Target, Holliday junction resolvase: MAMRGYYGEKRRINEMRKAGWIGFRLTGTVGDLSYGADVVFLRRNPFNGEIEVRIEQIKFTSKDVYYFDKRARSEWKRLRKLSEKLKIPCYFVVYFKNKGKVVLKVNGEPPKSVRL

Starting antibody Fv, heavy (HC) and light (LC) chains, each numbered sequentially: VH: QVQLQQPGAELVKPGASVKLSCKASGYTFTSSAIHWVKQRPGRGLEWIGRIFPKDDETKYNEKFKSKATLTVDKPSSTAYMQLSSLTSEDSAVYYCARYQLINGIDETYWGQGTTLTVSS VL: QAVVTQESALTTSPGETVTLTCRSSTGADPDANGVNWVQEKPDHLFTGLIGGSENRMPGVPARFSGSLIGDKAALTITGAQTEDEAIYFCALFANNQMVFGGGTKLTVL

Predicted complex (target, then binder):
Amino acid sequence: MAMRGYYGEKRRINEMRKAGWIGFRLTGTVGDLSYGADVVFLRRNPFNGEIEVRIEQIKFTSKDVYYFDKRARSEWKRLRKLSEKLKIPCYFVVYFKNKGKVVLKVNGEPPKSVRL
Amino acid sequence: QVQLQQPGAELVKPGASVKLSCKASGYTFTSSAIHWVKQRPGRGLEWIGRIFPKDDETKYNEKFKSKATLTVDKPSSTAYMQLSSLTSEDSAVYYCARYQLINGIDETYWGQGTTLTVSS
Amino acid sequence: QAVVTQESALTTSPGETVTLTCRSSTGADPDANGVNWVQEKPDHLFTGLIGGSENRMPGVPARFSGSLIGDKAALTITGAQTEDEAIYFCALFANNQMVFGGGTKLTVL
Repeated sequence: MAMRGYYGEKRRINEMRKAGWIGFRLTGTVGDLSYGADVVFLRRNPFNGEIEVRIEQIKFTSKDVYYFDKRARSEWKRLRKLSEKLKIPCYFVVYFKNKGKVVLKVNGEPPKSVRL
Repeated sequence: QVQLQQPGAELVKPGASVKLSCKASGYTFTSSAIHWVKQRPGRGLEWIGRIFPKDDETKYNEKFKSKATLTVDKPSSTAYMQLSSLTSEDSAVYYCARYQLINGIDETYWGQGTTLTVSS
Repeated sequence: QAVVTQESALTTSPGETVTLTCRSSTGADPDANGVNWVQEKPDHLFTGLIGGSENRMPGVPARFSGSLIGDKAALTITGAQTEDEAIYFCALFANNQMVFGGGTKLTVL
């Protein structure tokens, strides 16, 4: 049975696989609890041949707008620190039910909200 | 500084094979991939395949698997594409392009293309 | 299988802002691959503009920018110039293959 958070992560992993990414869920790990990271993705970049890593926090909403509440802002801040420490790009990915998604690169401050 | 030198033109007969060259300079040849692209008038760009000179690993567009063979010669910093069993459908401009990740940026550099004419 | 769709042609004027788009019909989203933008000028002159969807290559004028908008990649020319008249292709990786869009012919009048 897919939970809302698990469903979004599984959906993202399947989408990223089409571009050659292998996703590893971080649920219940130090990466999840300490750094606000849901999935780490690895691939050999198909253009240049280098090993790439990207780290994502994945959100799913049934609303037309996603607001960065206290929890989301904390996750952003922790993920930003991880990105700066490791020099690895990190993103927030927000799925809007039955519509599309917004992909935000984590740097600076999070927006107050995002919509399609 | 980065250059990919290709012969300007090749004229070949149907049924023959041709080996197109792409000589790289201005960078470490083994540090990035070489891609090959076909362009016919009004048909846009078709990716043929790519080779990683570091380990000779290749990937091909399914449409070109039986047509094209990609190789490299590391000492001369030259990539090659052999096209076999040539027909008029193979008449096109063929480009090599270099792809390298530098400081988080996928940098691409293109050769000027070789015009291949397959004619009797 | 995967089709990458671009506008076939756009017309703009010097000084105007124009946005070209790039979308995969069935494959991975542009954000998953990093979309590359390349400019073709007369005599088959290809110049790389944008890598990784948003990163301008060295030497490319600042008026060119790449972004992701919804399910599309976008190339925006802010303050178009007559020399920007060209064909613009996007490329992304789908189903283990690189796929080019059909190209957008930009006319600057």

All structures and binding effects described here are computed, not measured.

## Mutant 1

What does LC p.Ala32Lys do in CDR-L1?

Prediction: It comes out behind the start, which remains the working design. LC Ala32 rests against target Met16 and hydrogen-bonds through its backbone to Trp21. Lysine may be too long for this spot, but it yields no reliable pose to check.

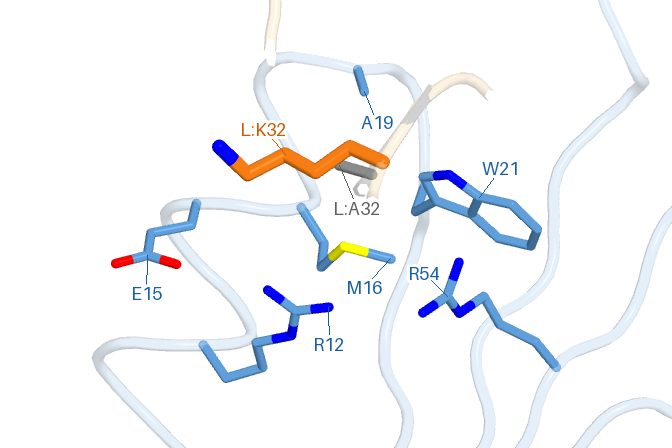
LC p.Ala32Lys near target Met16 and Trp21, with the old side chain gray, the new orange and target residues blue. In every panel, a dashed line is a polar contact in that particular model; the text follows the consensus of the predictions, so the two can differ.

## Mutant 2

How does LC p.Phe93Asn fare in CDR-L3?

Prediction: Predicted affinity decreases, and the mutation is dropped. LC Phe93 lies against target Ala19 and Pro46, a nonpolar patch that probably suits a ring better than a small amide. The mutant's placement is uncertain.

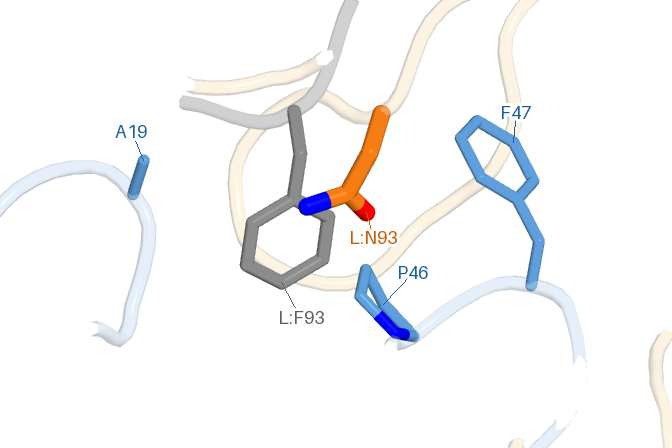
LC p.Phe93Asn near target Ala19, Pro46 and Phe47.

## Mutant 3

What about HC p.Glu57Asp, HC p.Leu101Pro and LC p.Phe93Glu together?

Prediction: The predicted effect is negative, so none is kept. The mutations shorten the acid paired with target Arg44, constrain the CDR-H3 backbone and put a charge by nonpolar target Pro46. Any could be responsible, and no dependable pose emerges.

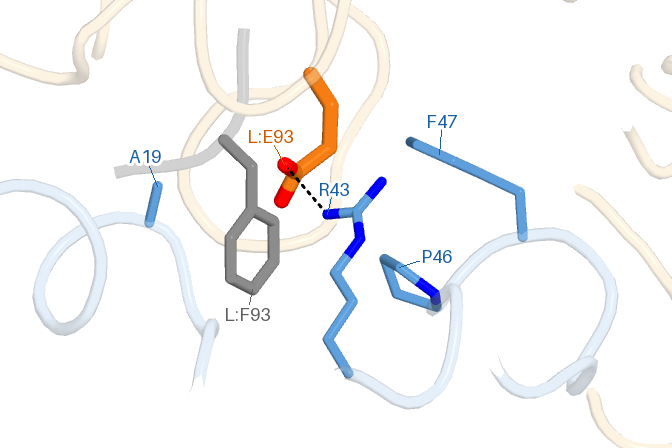
LC p.Phe93Glu near target Ala19, Pro46 and Phe47.

## Mutant 4

What follows from HC p.Leu101Lys in CDR-H3?

Prediction: It comes out ahead and becomes the working design. Leucine only grazes target Asn48 and Glu50, whereas lysine settles against Glu50. Positive charge plausibly suits this acidic patch, although HC Glu57 loses its salt bridge to target Arg44.

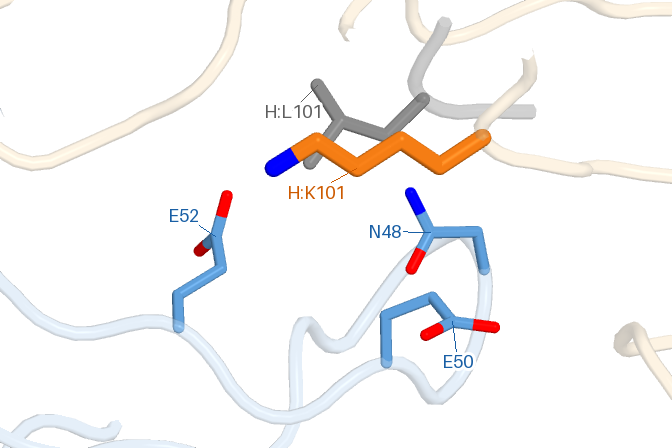
HC p.Leu101Lys near target Asn48, Glu50 and Glu52.

## Mutant 5

How do HC p.Ala33Ser and LC p.Ala94Leu fare?

Prediction: Predicted affinity is much lower, and both are discarded. HC Ala33 sits against target Asn48, while LC Ala94 brushes target Lys18. Added polarity or bulk may disturb the fit, but the pose is too uncertain to tell.

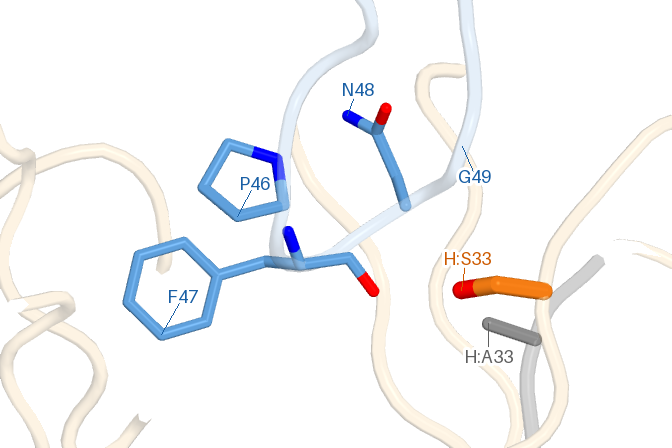
HC p.Ala33Ser near target Pro46, Phe47, Asn48 and Gly49.

## Mutant 6

What happens with HC p.Ser32Ala, LC p.Asn33Tyr and LC p.Asn55Asp?

Prediction: They are predicted to boost binding, and all join the working design. Here LC Asn33 only skims target Ala19 and Arg43; tyrosine leans on Ala19 and hydrogen-bonds through its backbone to Arg43. The HC Glu57 bridge to target Arg44 also returns. The other mutated residues make no lasting contact, so tyrosine is a plausible but unproven cause.

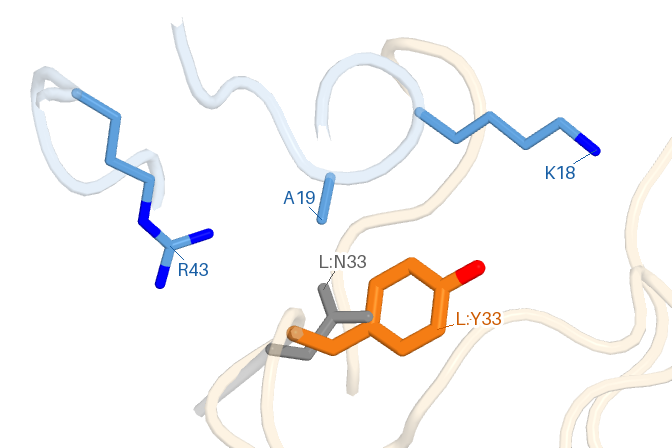
LC p.Asn33Tyr near target Lys18, Ala19 and Arg43.

## Mutant 7

What does LC p.Met57Ile do in CDR-L2?

Prediction: Predicted affinity is essentially unchanged, and the working design keeps methionine. Neither side chain steadily touches the target.

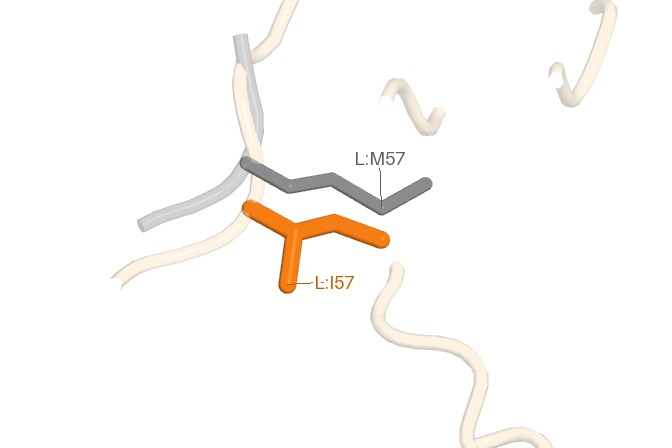
LC p.Met57Ile, with no target residue close enough to draw.

## Mutant 8

What comes of HC p.Ser31Lys, HC p.Lys54Arg and HC p.Lys101Leu?

Prediction: The set comes out behind and is dropped. HC Lys101 has by now formed a salt bridge with target Glu52, which leucine trades for packing on Glu50. HC Lys31 hardly reaches that glutamate. HC Arg54 pairs with it and hydrogen-bonds to the target Gly49 backbone, but approaches the like-charged Arg44.

HC Glu57 also loses target Arg44, and LC Asn95 its backbone bond to target Lys18. These costs may outweigh the new contacts.

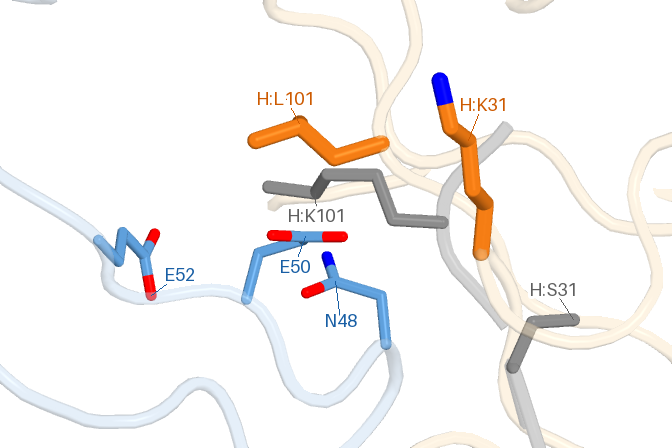
HC p.Lys101Leu and HC p.Ser31Lys near target Asn48, Glu50 and Glu52.

## Mutant 9

And HC p.Lys54Arg and HC p.Lys101Leu with LC p.Glu54Tyr?

Prediction: Predicted affinity increases, making this the working design. LC Glu54 has no stable partner, but tyrosine lies against target Tyr91 and Val103, a strand surface suited to an aromatic ring. HC Leu101 gives up the salt bridge and packs against target Glu50 and Glu52, while HC Arg54 makes no lasting contact.

Elsewhere, LC Tyr33 hydrogen-bonds to the target Lys18 backbone, HC Asn103 meets target Lys87, and CDR-H2 releases target Arg44. Comparison with mutant 8 points toward LC Tyr54, though omitting HC p.Ser31Lys could also matter.

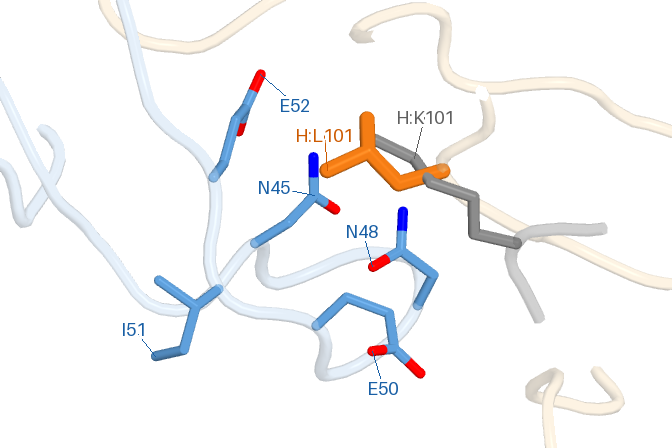
HC p.Lys101Leu near target Asn48, Glu50 and Glu52.

## Mutant 10

How do LC p.Gly34Phe and LC p.Asn36Asp fare?

Prediction: They are predicted to diminish binding sharply and are rejected. LC Gly34 grazes target Phe47, and LC Asn36 rests against it. Bulk or charge beside that ring may be poorly tolerated, though no trustworthy pose shows how.

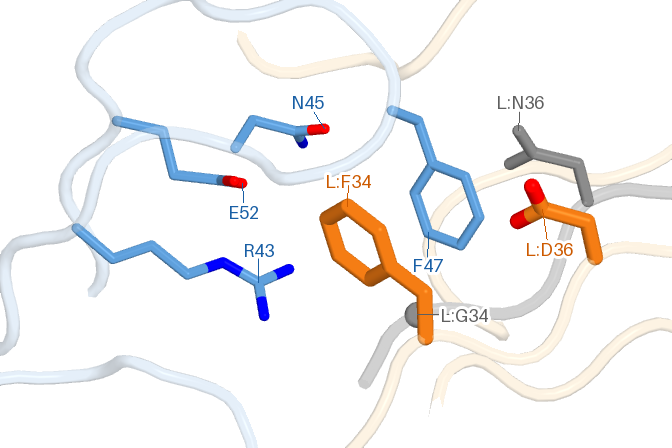
LC p.Gly34Phe and LC p.Asn36Asp near target Arg43, Asn45 and Phe47.

## Mutant 11

What is the effect of LC p.Asp29Glu with LC p.Tyr33Phe?

Prediction: The pair comes out far behind and is not kept. LC Glu29 still bridges to target Lys101 and still lies near the like-charged Glu15. LC Phe33 keeps its packing but lacks the hydroxyl, and the hydrogen bond to the target Lys18 backbone disappears. LC Asp31 also loses its salt bridge to target Arg54. Both losses may count, and neither mutation is tested alone.

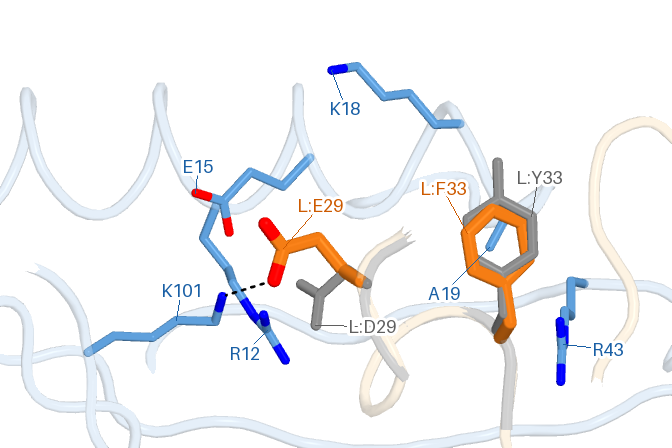
LC p.Tyr33Phe and LC p.Asp29Glu near target Glu15, Lys18, Ala19 and Lys101.

## Mutant 12

What do HC p.Arg50Lys and LC p.Ser53Thr do?

Prediction: The predicted effect is positive, and both enter the working design. In CDR-H2, arginine scarcely meets target Pro46, whereas lysine hydrogen-bonds to its backbone. The slimmer side chain may reach that carbonyl more easily. LC position 53 has no steady contact either way, but a contribution cannot be excluded.

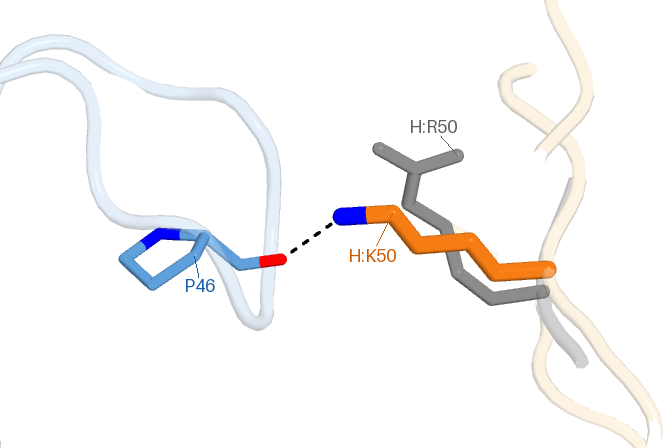
HC p.Arg50Lys near target Pro46.

## Mutant 13

What about HC p.Tyr99Ile, HC p.Leu101His and LC p.Phe93Val?

Prediction: Predicted affinity is lower, so the working design stands. HC Ile99 keeps target Phe47 but loses Asn48, as does HC Asp106, whose hydrogen bond breaks. HC His101 keeps target Glu52 but loses Glu50, while LC Val93 retains target Pro46 and Phe47. The looser hold around this target loop may explain the result.

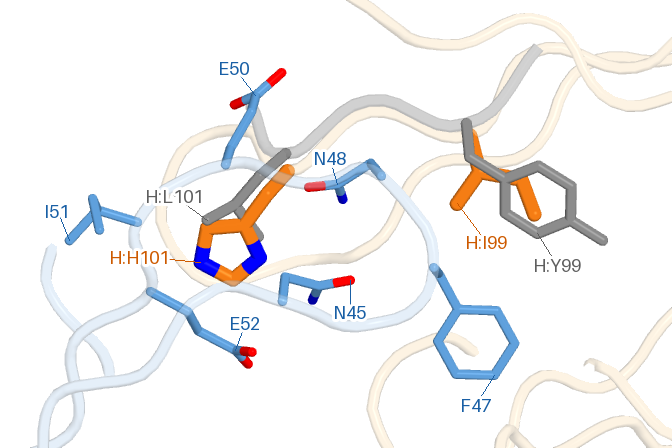
HC p.Leu101His and HC p.Tyr99Ile near target Phe47, Asn48, Glu50 and Glu52.

## Mutant 14

What results from LC p.Tyr54Arg, LC p.Ala91Val and LC p.Phe93Leu?

Prediction: Predicted affinity decreases steeply, and all are discarded. LC Arg54 abandons target Tyr91 and Val103 and sits near the target's own Arg54, probably repelling it. LC Leu93 keeps target Pro46 but loses Phe47, which LC position 91 only brushes before and after. HC Ala33 also leaves target Asn48, and a new bond from HC Asp106 to target Asn45 apparently cannot compensate.

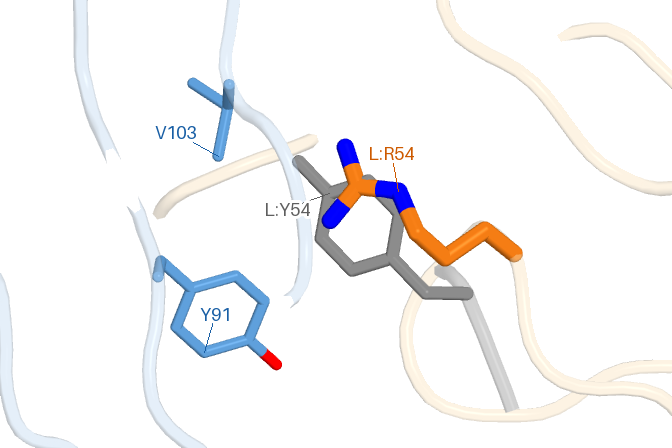
LC p.Tyr54Arg near target Tyr91 and Val103.

## The resulting design

Mutant 12 is the best overall, with a confidently modelled interface and predicted affinity far above the start. It carries HC p.Ser32Ala, p.Arg50Lys and p.Lys54Arg, plus LC p.Asn33Tyr, p.Ser53Thr, p.Glu54Tyr and p.Asn55Asp.

Final sequence: VH: QVQLQQPGAELVKPGASVKLSCKASGYTFTSAAIHWVKQRPGRGLEWIGKIFPRDDETKYNEKFKSKATLTVDKPSSTAYMQLSSLTSEDSAVYYCARYQLINGIDETYWGQGTTLTVSS VL: QAVVTQESALTTSPGETVTLTCRSSTGADPDAYGVNWVQEKPDHLFTGLIGGTYDRMPGVPARFSGSLIGDKAALTITGAQTEDEAIYFCALFANNQMVFGGGTKLTVL

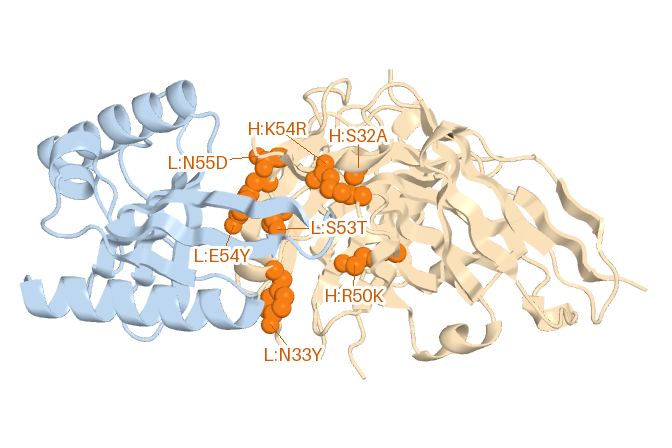
The final complex, target pale blue and binder pale orange, with side chains that differ from the start as orange spheres.

## What this target wants

The predictions favor enclosing the target's Pro46–Asn48 loop with aromatic HC His35, HC Tyr99 and LC Phe93, small HC Ala33, and hydrogen bonds from HC Lys50 and HC Asp106. Beside target Glu50 and Glu52, HC position 101 accommodates lysine or leucine, depending on context.

Along the target helix, they favor small LC Ala32 against Met16 and LC Tyr33, with its hydroxyl, at Lys18. LC Tyr54 covers target Tyr91 and Val103. Acids meet the target's basic residues: LC Asp29 at Lys101, LC Asp31 at Arg12 and Arg54, and LC Asp55 at Lys105. Salt bridges to target Arg44 appear dispensable.

The predictions argue against lysine at LC 32 and a small polar residue at LC 93. Less certainly, since these come in combinations, they disfavor bulk or charge beside target Phe47 and positive charge at LC 54.